# Reading a minibinder's interface with a DUF2442 protein

Our target was a DUF2442 domain-containing protein from Spirochaetales.

Target sequence: MNFSKENAKAKSVWFDDYNMWISLIDGRQLSVPKSYFPSFENASQSDLQNYELSGNGIGIHWDSLDEDLYVPNLLMQDTSVSDEKKRA

Starting minibinder: QSEAERIRRFFRRDLKREVRRALERIKRGEIKDKEEGIRTVKRRSDEKHERILRNFPPENPELFDRIFKEEREEQAKKILRAV

Predicted complex (target, then binder):
Amino acid sequence: MNFSKENAKAKSVWFDDYNMWISLIDGRQLSVPKSYFPSFENASQSDLQNYELSGNGIGIHWDSLDEDLYVPNLLMQDTSVSDEKKRA
Amino acid sequence: QSEAERIRRFFRRDLKREVRRALERIKRGEIKDKEEGIRTVKRRSDEKHERILRNFPPENPELFDRIFKEEREEQAKKILRAV
């Protein structure tokens, strides 16, 4: 499957015990283990949730953790990709 | 449109934030002068760039790295122009 890099833009980010989850504007979700980011391992949930989307979601910035992501690079990885399901 | 343009916008935004913070720290006395400010911006941005390359290698690492370095130099020089 070919994912357009033009649509590799984050809409929202959230964390569970083991993963960072990123919802993309095209409705897909990515999961990335928090262990890939040393800055996340000891961060509080407040710090993890305090992010800023830049470039309409092409970048994600955590000011308090001094961490940045270029979202299209995540699509070049062996990350888990799934369609977002309604939870209601 | 192009991969190069997306990469450049990403680094430009990040580096503009680093420059703004460095200027604020100079104003607060946390960074001694403009020369130290430039060194701080370059060191901090180099560390972030290395983490990105290590954790999530881009499809074209040479292009990604080249654009980073161009933007780093261009943006860090703006500290010299500030008050």
């Amino acid at each position: 499957m070919n994912f357009s890099k033009e649509n590799a833009k984050a809409k929202s980010v959230w964390f569970d015990d083991y993963n960072m989850w990123i919802s993309l504007i095209d409705g897909r979700q990515l999961s990335v283990p928090k262990s890939y980011f040393p800055s996340f391992e000891n961060a509080s949930q407040s710090d993890l949730q305090n992010y800023e989307l830049s470039g309409n979601g092409i970048g994600i910035h955590w000011d308090s953790l001094d961490e940045d992501l270029y979202v299209p690079n995540l699509l070049m990885q062996d990350t888990s990709v799934s369609d977002e399901k309604k939870r209601a | 449109q192009s991969e190069a343009e997306r990469i450049r916008r990403f680094f430009r935004r990040d580096l503009k934030r680093e420059v703004r913070r460095a200027l604020e720290r100079i104003k607060r006395g946390e960074i001694k002068d403009k020369e130290e400010g430039i060194r701080t911006v370059k060191r901090r941005s180099d560390e972030k760039h290395e983490r990105i390359l290590r954790n999530f290698p881009p499809e074209n690492p040479e292009l990604f790295d080249r654009i980073f370095k161009e933007e780093r130099e261009e943006q860090a020089k703006k500290i010299l122009r500030a008050v």

Every structure and every effect on binding here was a computational prediction, and none was measured.

## The binder's outer surface

We began with Q1S, at the very tip of the binder, where the glutamine had no lasting contact with the target. With this substitution, the predicted hold on the target was essentially unchanged. The serine made no contact either, and the starting sequence remained our working design.

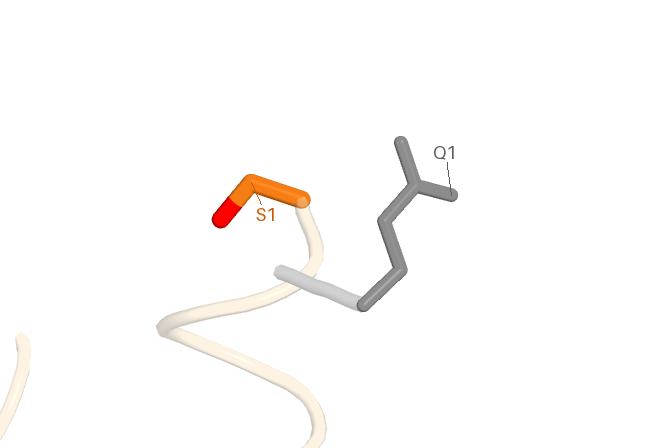
Q1S, with no target residue near enough to draw; close-ups show old side chains in gray, new ones in orange and target residues in blue. The close-ups each come from a single predicted structure, whose polar contacts are dashed; the description keeps to bonds found in a majority of the models.

Next came R9E+K69L, in the binder's first and third helices, where neither residue engaged the target. Predicted binding moved upward, and both substitutions entered the working design. Neither new side chain made a steady contact, so the interface offered no explanation, and we could not divide the credit.

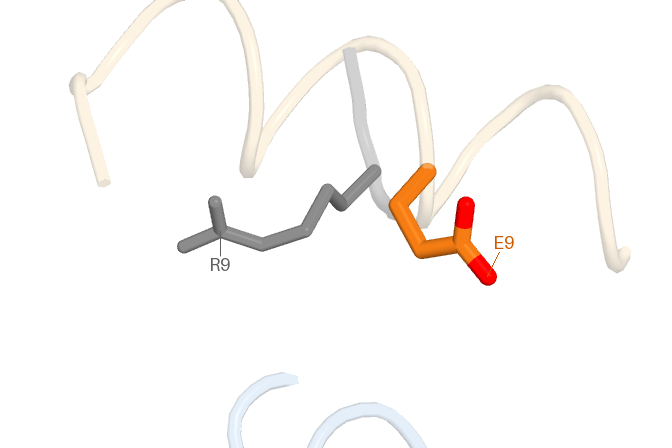
R9E, with no target residue near enough to draw.

## The first helix and the loop after the second helix

R13G removed a first-helix side chain that lay against target S54. In the prediction, this variant underperformed the working design. The glycine touched nothing, binder R17 traded its salt bridge with target D68 for one with target E52, and binder N55 lost its hydrogen bond to the target Y36 backbone. Glycine is flexible and may have unsettled the helix.

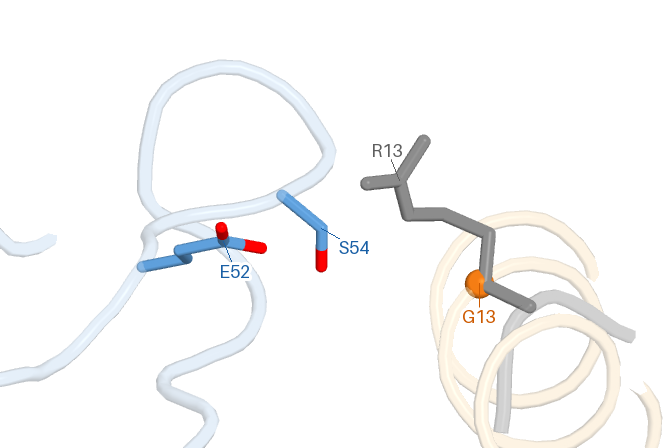
R13G beside target E52 and S54.

Over in the binder's loop, P58L replaced a proline that only grazed target N73 and M76. The modelled hold loosened sharply. The leucine rested on target N73, but binder F56 lost its backbone hydrogen bond to that residue and its packing on target L69, and binder N55 let go of target Y36. The rigid proline had probably shaped the loop for its neighbours.

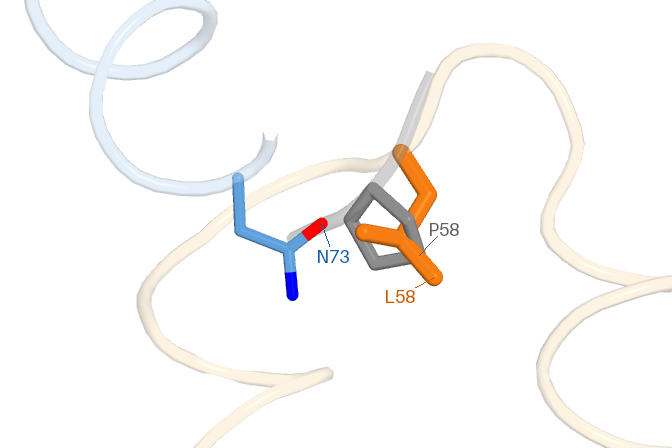
P58L beside target N73.

R13L+N55S changed both the arginine on target S54 and the second-helix asparagine bonded to the target Y36 backbone. The direction for computed binding was downward. The leucine leaned on target H61, the serine merely brushed target Q77, and binder F56 came away from target V32. The missing hydrogen bond may have mattered, though either substitution could have been responsible.

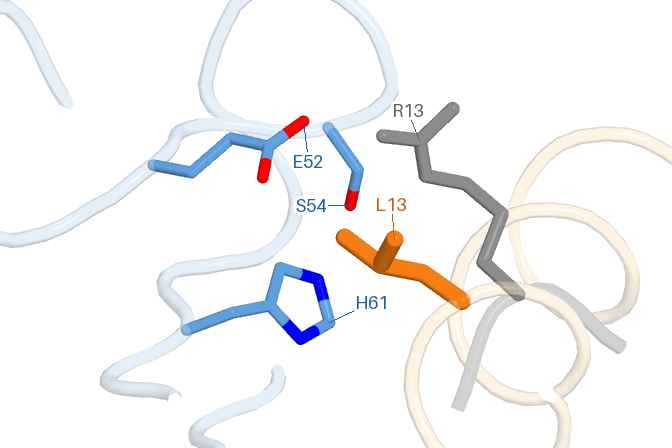
R13L with target E52, S54 and H61.

F10L+R17A altered two first-helix residues. Binder F10 had covered target G59, D68, L69 and Y70, while binder R17 had packed against and hydrogen-bonded to target H61 and paired with target D68. This variant's predicted binding fell far short of the working design. The leucine reached only target I58 and Y70, the alanine reached nothing, and binder I7 left target Y70. An aromatic ring and a salt bridge had gone together, so this trial alone could not separate their costs.

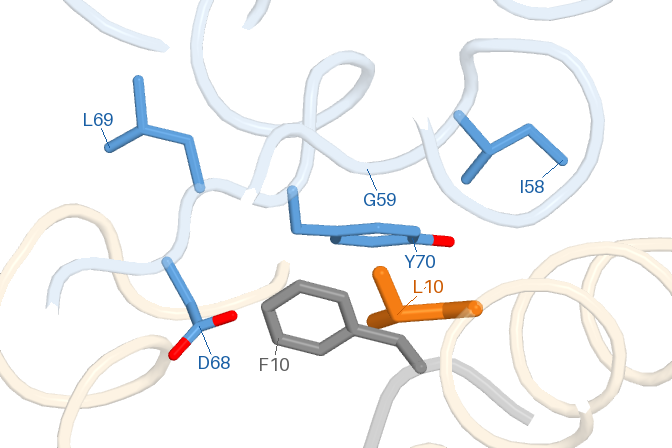
F10L among target I58, G59, D68, L69 and Y70.

## The loop and the target's hydrophobic patch

That brought us to F56K. This loop phenylalanine sat among target V32, Y36, F37, L69, N73 and L74, with a backbone hydrogen bond to N73. With lysine there, the predicted hold loosened. The hydrogen bond survived, as did packing on target F37, N73 and L74, but the other contacts vanished. A slender, charged chain was presumably poor cover for so oily a patch.

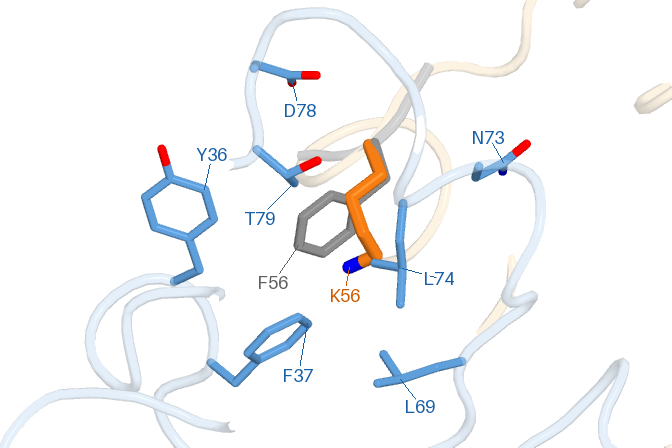
F56K with target Y36, F37, L69, N73 and L74 among the residues drawn.

F56W put a larger ring on that same patch. Expected binding went down. The tryptophan kept most of the contacts and added target Q77, but it missed target L69, and binder N55 lost its bond to target Y36. Being aromatic was apparently not sufficient, and shape seemed to count too.

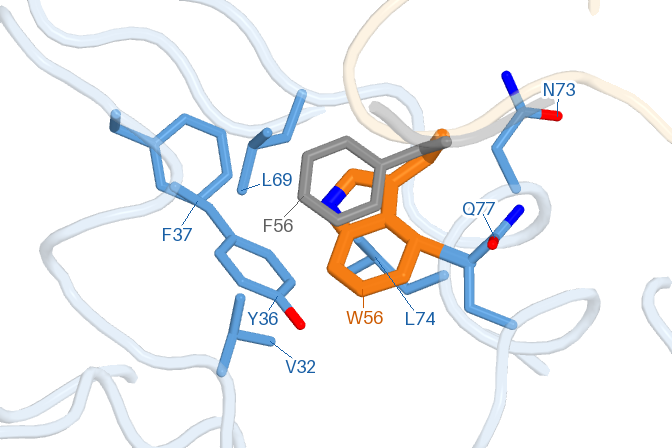
F56W among target V32, Y36, F37, L69, N73, L74 and Q77.

R51Y+F56Y added a hydroxyl to that phenylalanine and replaced a second-helix arginine paired with target E67. The variant's modelled binding trailed the working design. Binder Y51 only skimmed target Y36, and the salt bridge was gone. Binder Y56 kept the backbone bond and lay on target F37, L74 and Q77. We could not assign blame within the pair, but all three replacements for F56 had lost target L69.

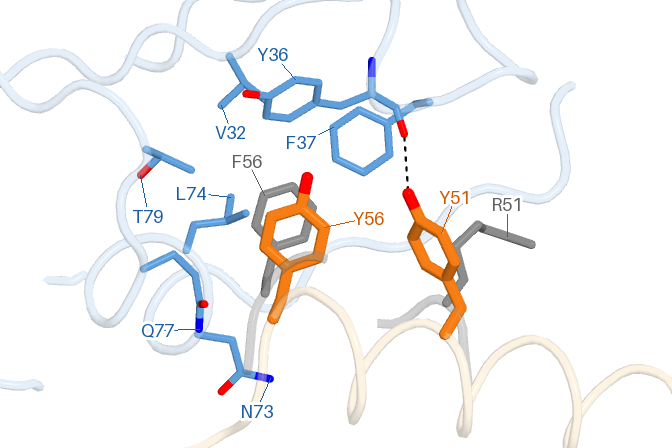
R51Y+F56Y with target residues including V32, Y36, F37, N73, L74 and Q77.

One step along the loop, P57I replaced a proline in light contact with target N73, M76 and Q77. The computed hold slackened greatly. The isoleucine found no steady partner and the binder shifted, bringing its F56 against target K5 and breaking the salt bridge between its K48 and target D66. As at position 58, the proline's value probably lay in constraining the backbone.

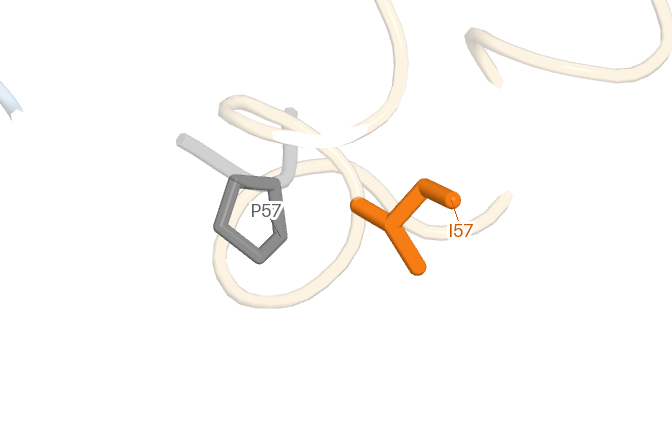
P57I, with the old binder laid onto the new pose and no target residue near enough to draw.

## The target's strands and the loop's edge

Then came F10L by itself, changing the ring that lay across target G59, D68, L69 and Y70. Predicted binding headed steeply downward. No reliable bound arrangement emerged, so we had no new contacts to read. The trial did show that this substitution was costly even with binder R17 intact, perhaps because leucine lacked a flat face to lay over the target's strands.

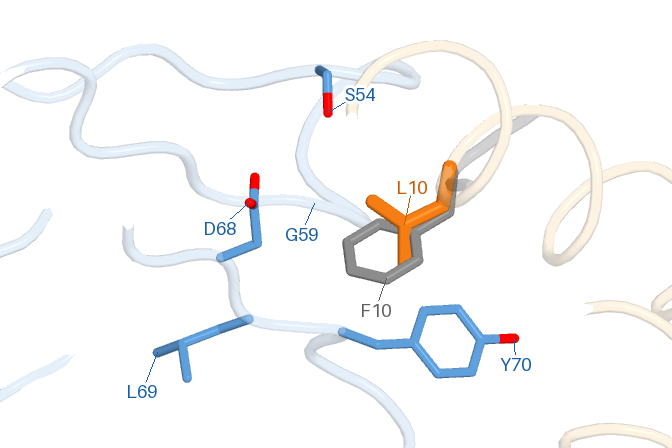
F10L with target S54, G59, D68, L69 and Y70.

F10S offered those same strand residues a small, polar side chain. This variant was predicted to underperform the working design by a wide margin. Again the binder could not be placed with confidence. A glycine such as target G59 leaves room above a strand, and serine was probably far too small to fill it.

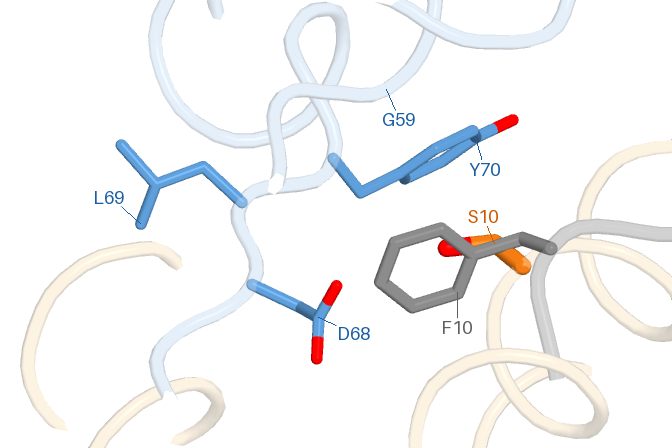
F10S with target G59, D68, L69 and Y70.

Back in the loop, E59D shortened an acid that paired with target K5 and rested on target M76. The expected hold stayed about the same, so we kept the glutamate. The aspartate preserved the salt bridge and gave up the methionine contact, which suggested that this bit of packing contributed little.

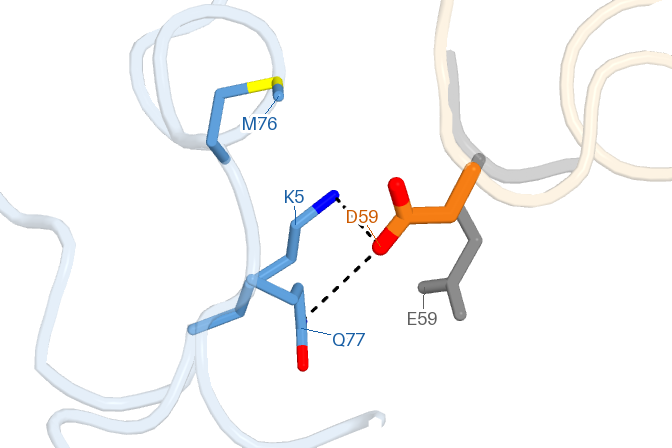
E59D near target K5, M76 and Q77.

## The first helix along the target's strands

R13A returned us to the arginine lying on target S54. The direction for modelled binding was upward, and the alanine joined the working design. It scarcely reached target S54. Binder E9 settled on target G55, while binder R21 lost a hydrogen bond to the target D63 backbone and a salt bridge to target D66. Those contacts did not explain the gain, since the E9 contact had also appeared with glycine. Possibly a small side chain suited this spot, provided that it supported the helix, as alanine does and glycine does not.

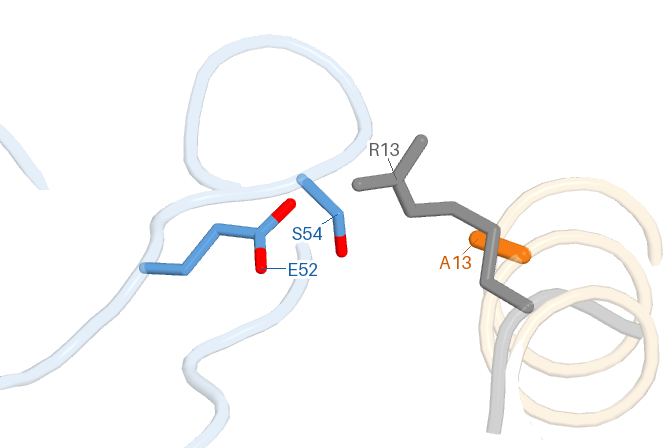
R13A beside target E52 and S54.

Next door, D14Q neutralized a binder aspartate that sat close to another negative charge, target D68. The variant's predicted binding paralleled the working design, and it was not kept. The glutamine packed on target D68, and binder R21 regained its two lost interactions, while binder R51 lost a hydrogen bond to the target D66 backbone. Removing the repulsion was apparently not enough by itself.

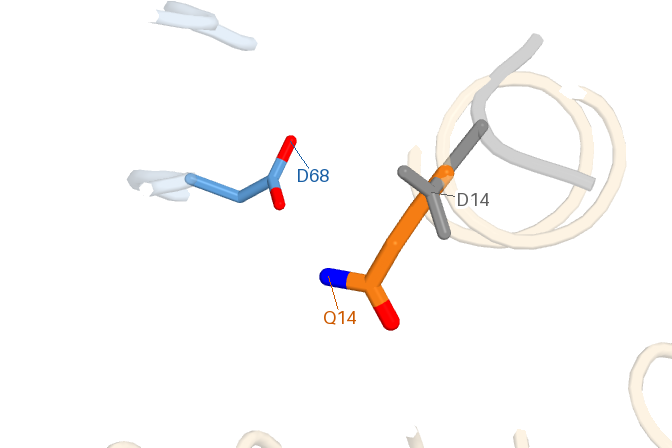
D14Q beside target D68.

E3L+F10L changed the first-helix glutamate paired with target K5, along with the ring on target G59, L69 and Y70. The predicted hold loosened drastically, and there was no trustworthy pose to inspect. F10L alone had already done similar damage, so we learned little about binder E3.

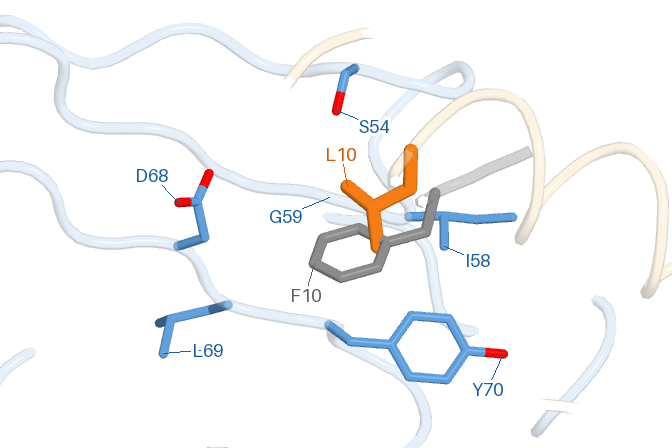
F10L with target S54, I58, G59, D68, L69 and Y70.

D14L swapped the aspartate facing target D68 for a nonpolar side chain. Computed binding rose, and the leucine was carried forward. It packed on target D68, binder R17 gained a hydrogen bond to target H61, and binder K48 gained one to the target D66 backbone. Because glutamine had also removed the charge, leucine's advantage probably involved its hydrophobic surface or its liking for helices.

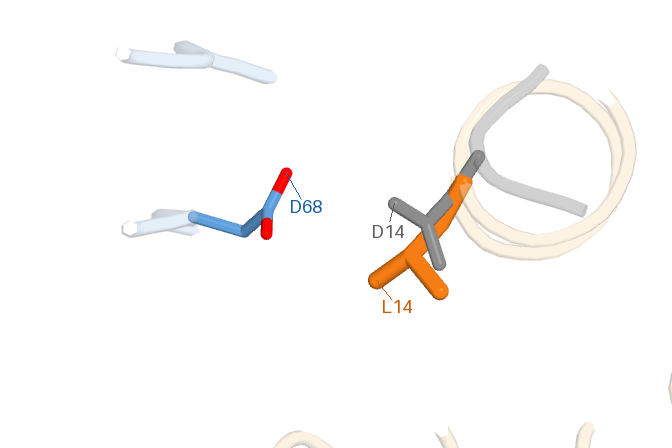
D14L beside target D68.

F10I put a branched side chain in place of the ring over target G59, L69 and Y70. This variant's predicted binding lagged far behind the working design. The isoleucine touched target I58, G59 and Y70 but missed L69. As with leucine, hydrophobicity alone seemed unable to replace the ring's breadth and reach.

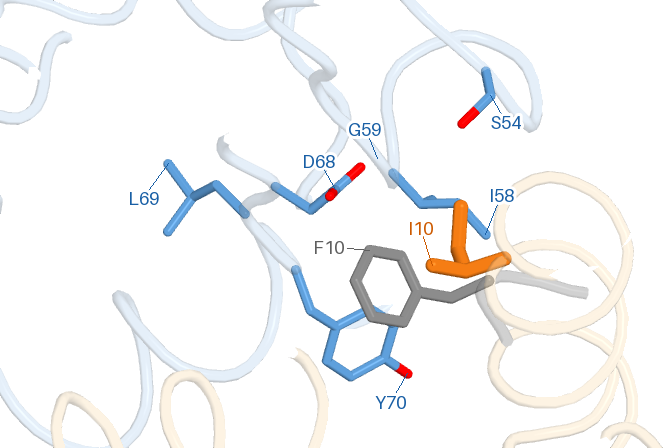
F10I among target S54, I58, G59, D68, L69 and Y70.

## The whole interface

The best design of the series carried R9E+R13A+D14L+K69L. Its predicted binding ranked far above that of the start, and its interface was modelled with confidence.

Final sequence: QSEAERIREFFRALLKREVRRALERIKRGEIKDKEEGIRTVKRRSDEKHERILRNFPPENPELFDRIFLEEREEQAKKILRAV

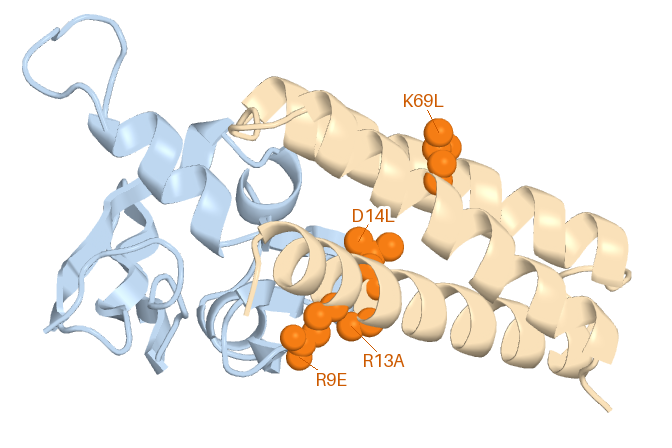
The final complex, with the target in pale blue, the binder in pale orange and the side chains that differ from the start as orange spheres.

So what did this target want from a binder? The predictions favored two phenylalanine anchors: binder F10 over target G59, L69 and Y70, and binder F56 in the patch around target V32, Y36, F37, L69 and L74. They also favored prolines at binder positions 57 and 58, a small helix-forming residue at 13 and a nonpolar one at 14. Either acid served at 59, opposite target K5.

Around the anchors, binder R17, R21, R44, K48 and R51 met the target's acidic D63, D66, D68 and E67, and binder N55 bonded to the target Y36 backbone, although none of these was tested alone.

The predictions argued most strongly against aliphatic or small polar residues at binder position 10 and against replacing either proline. They also disfavored lysine or a bulkier ring at 56, and glycine at 13.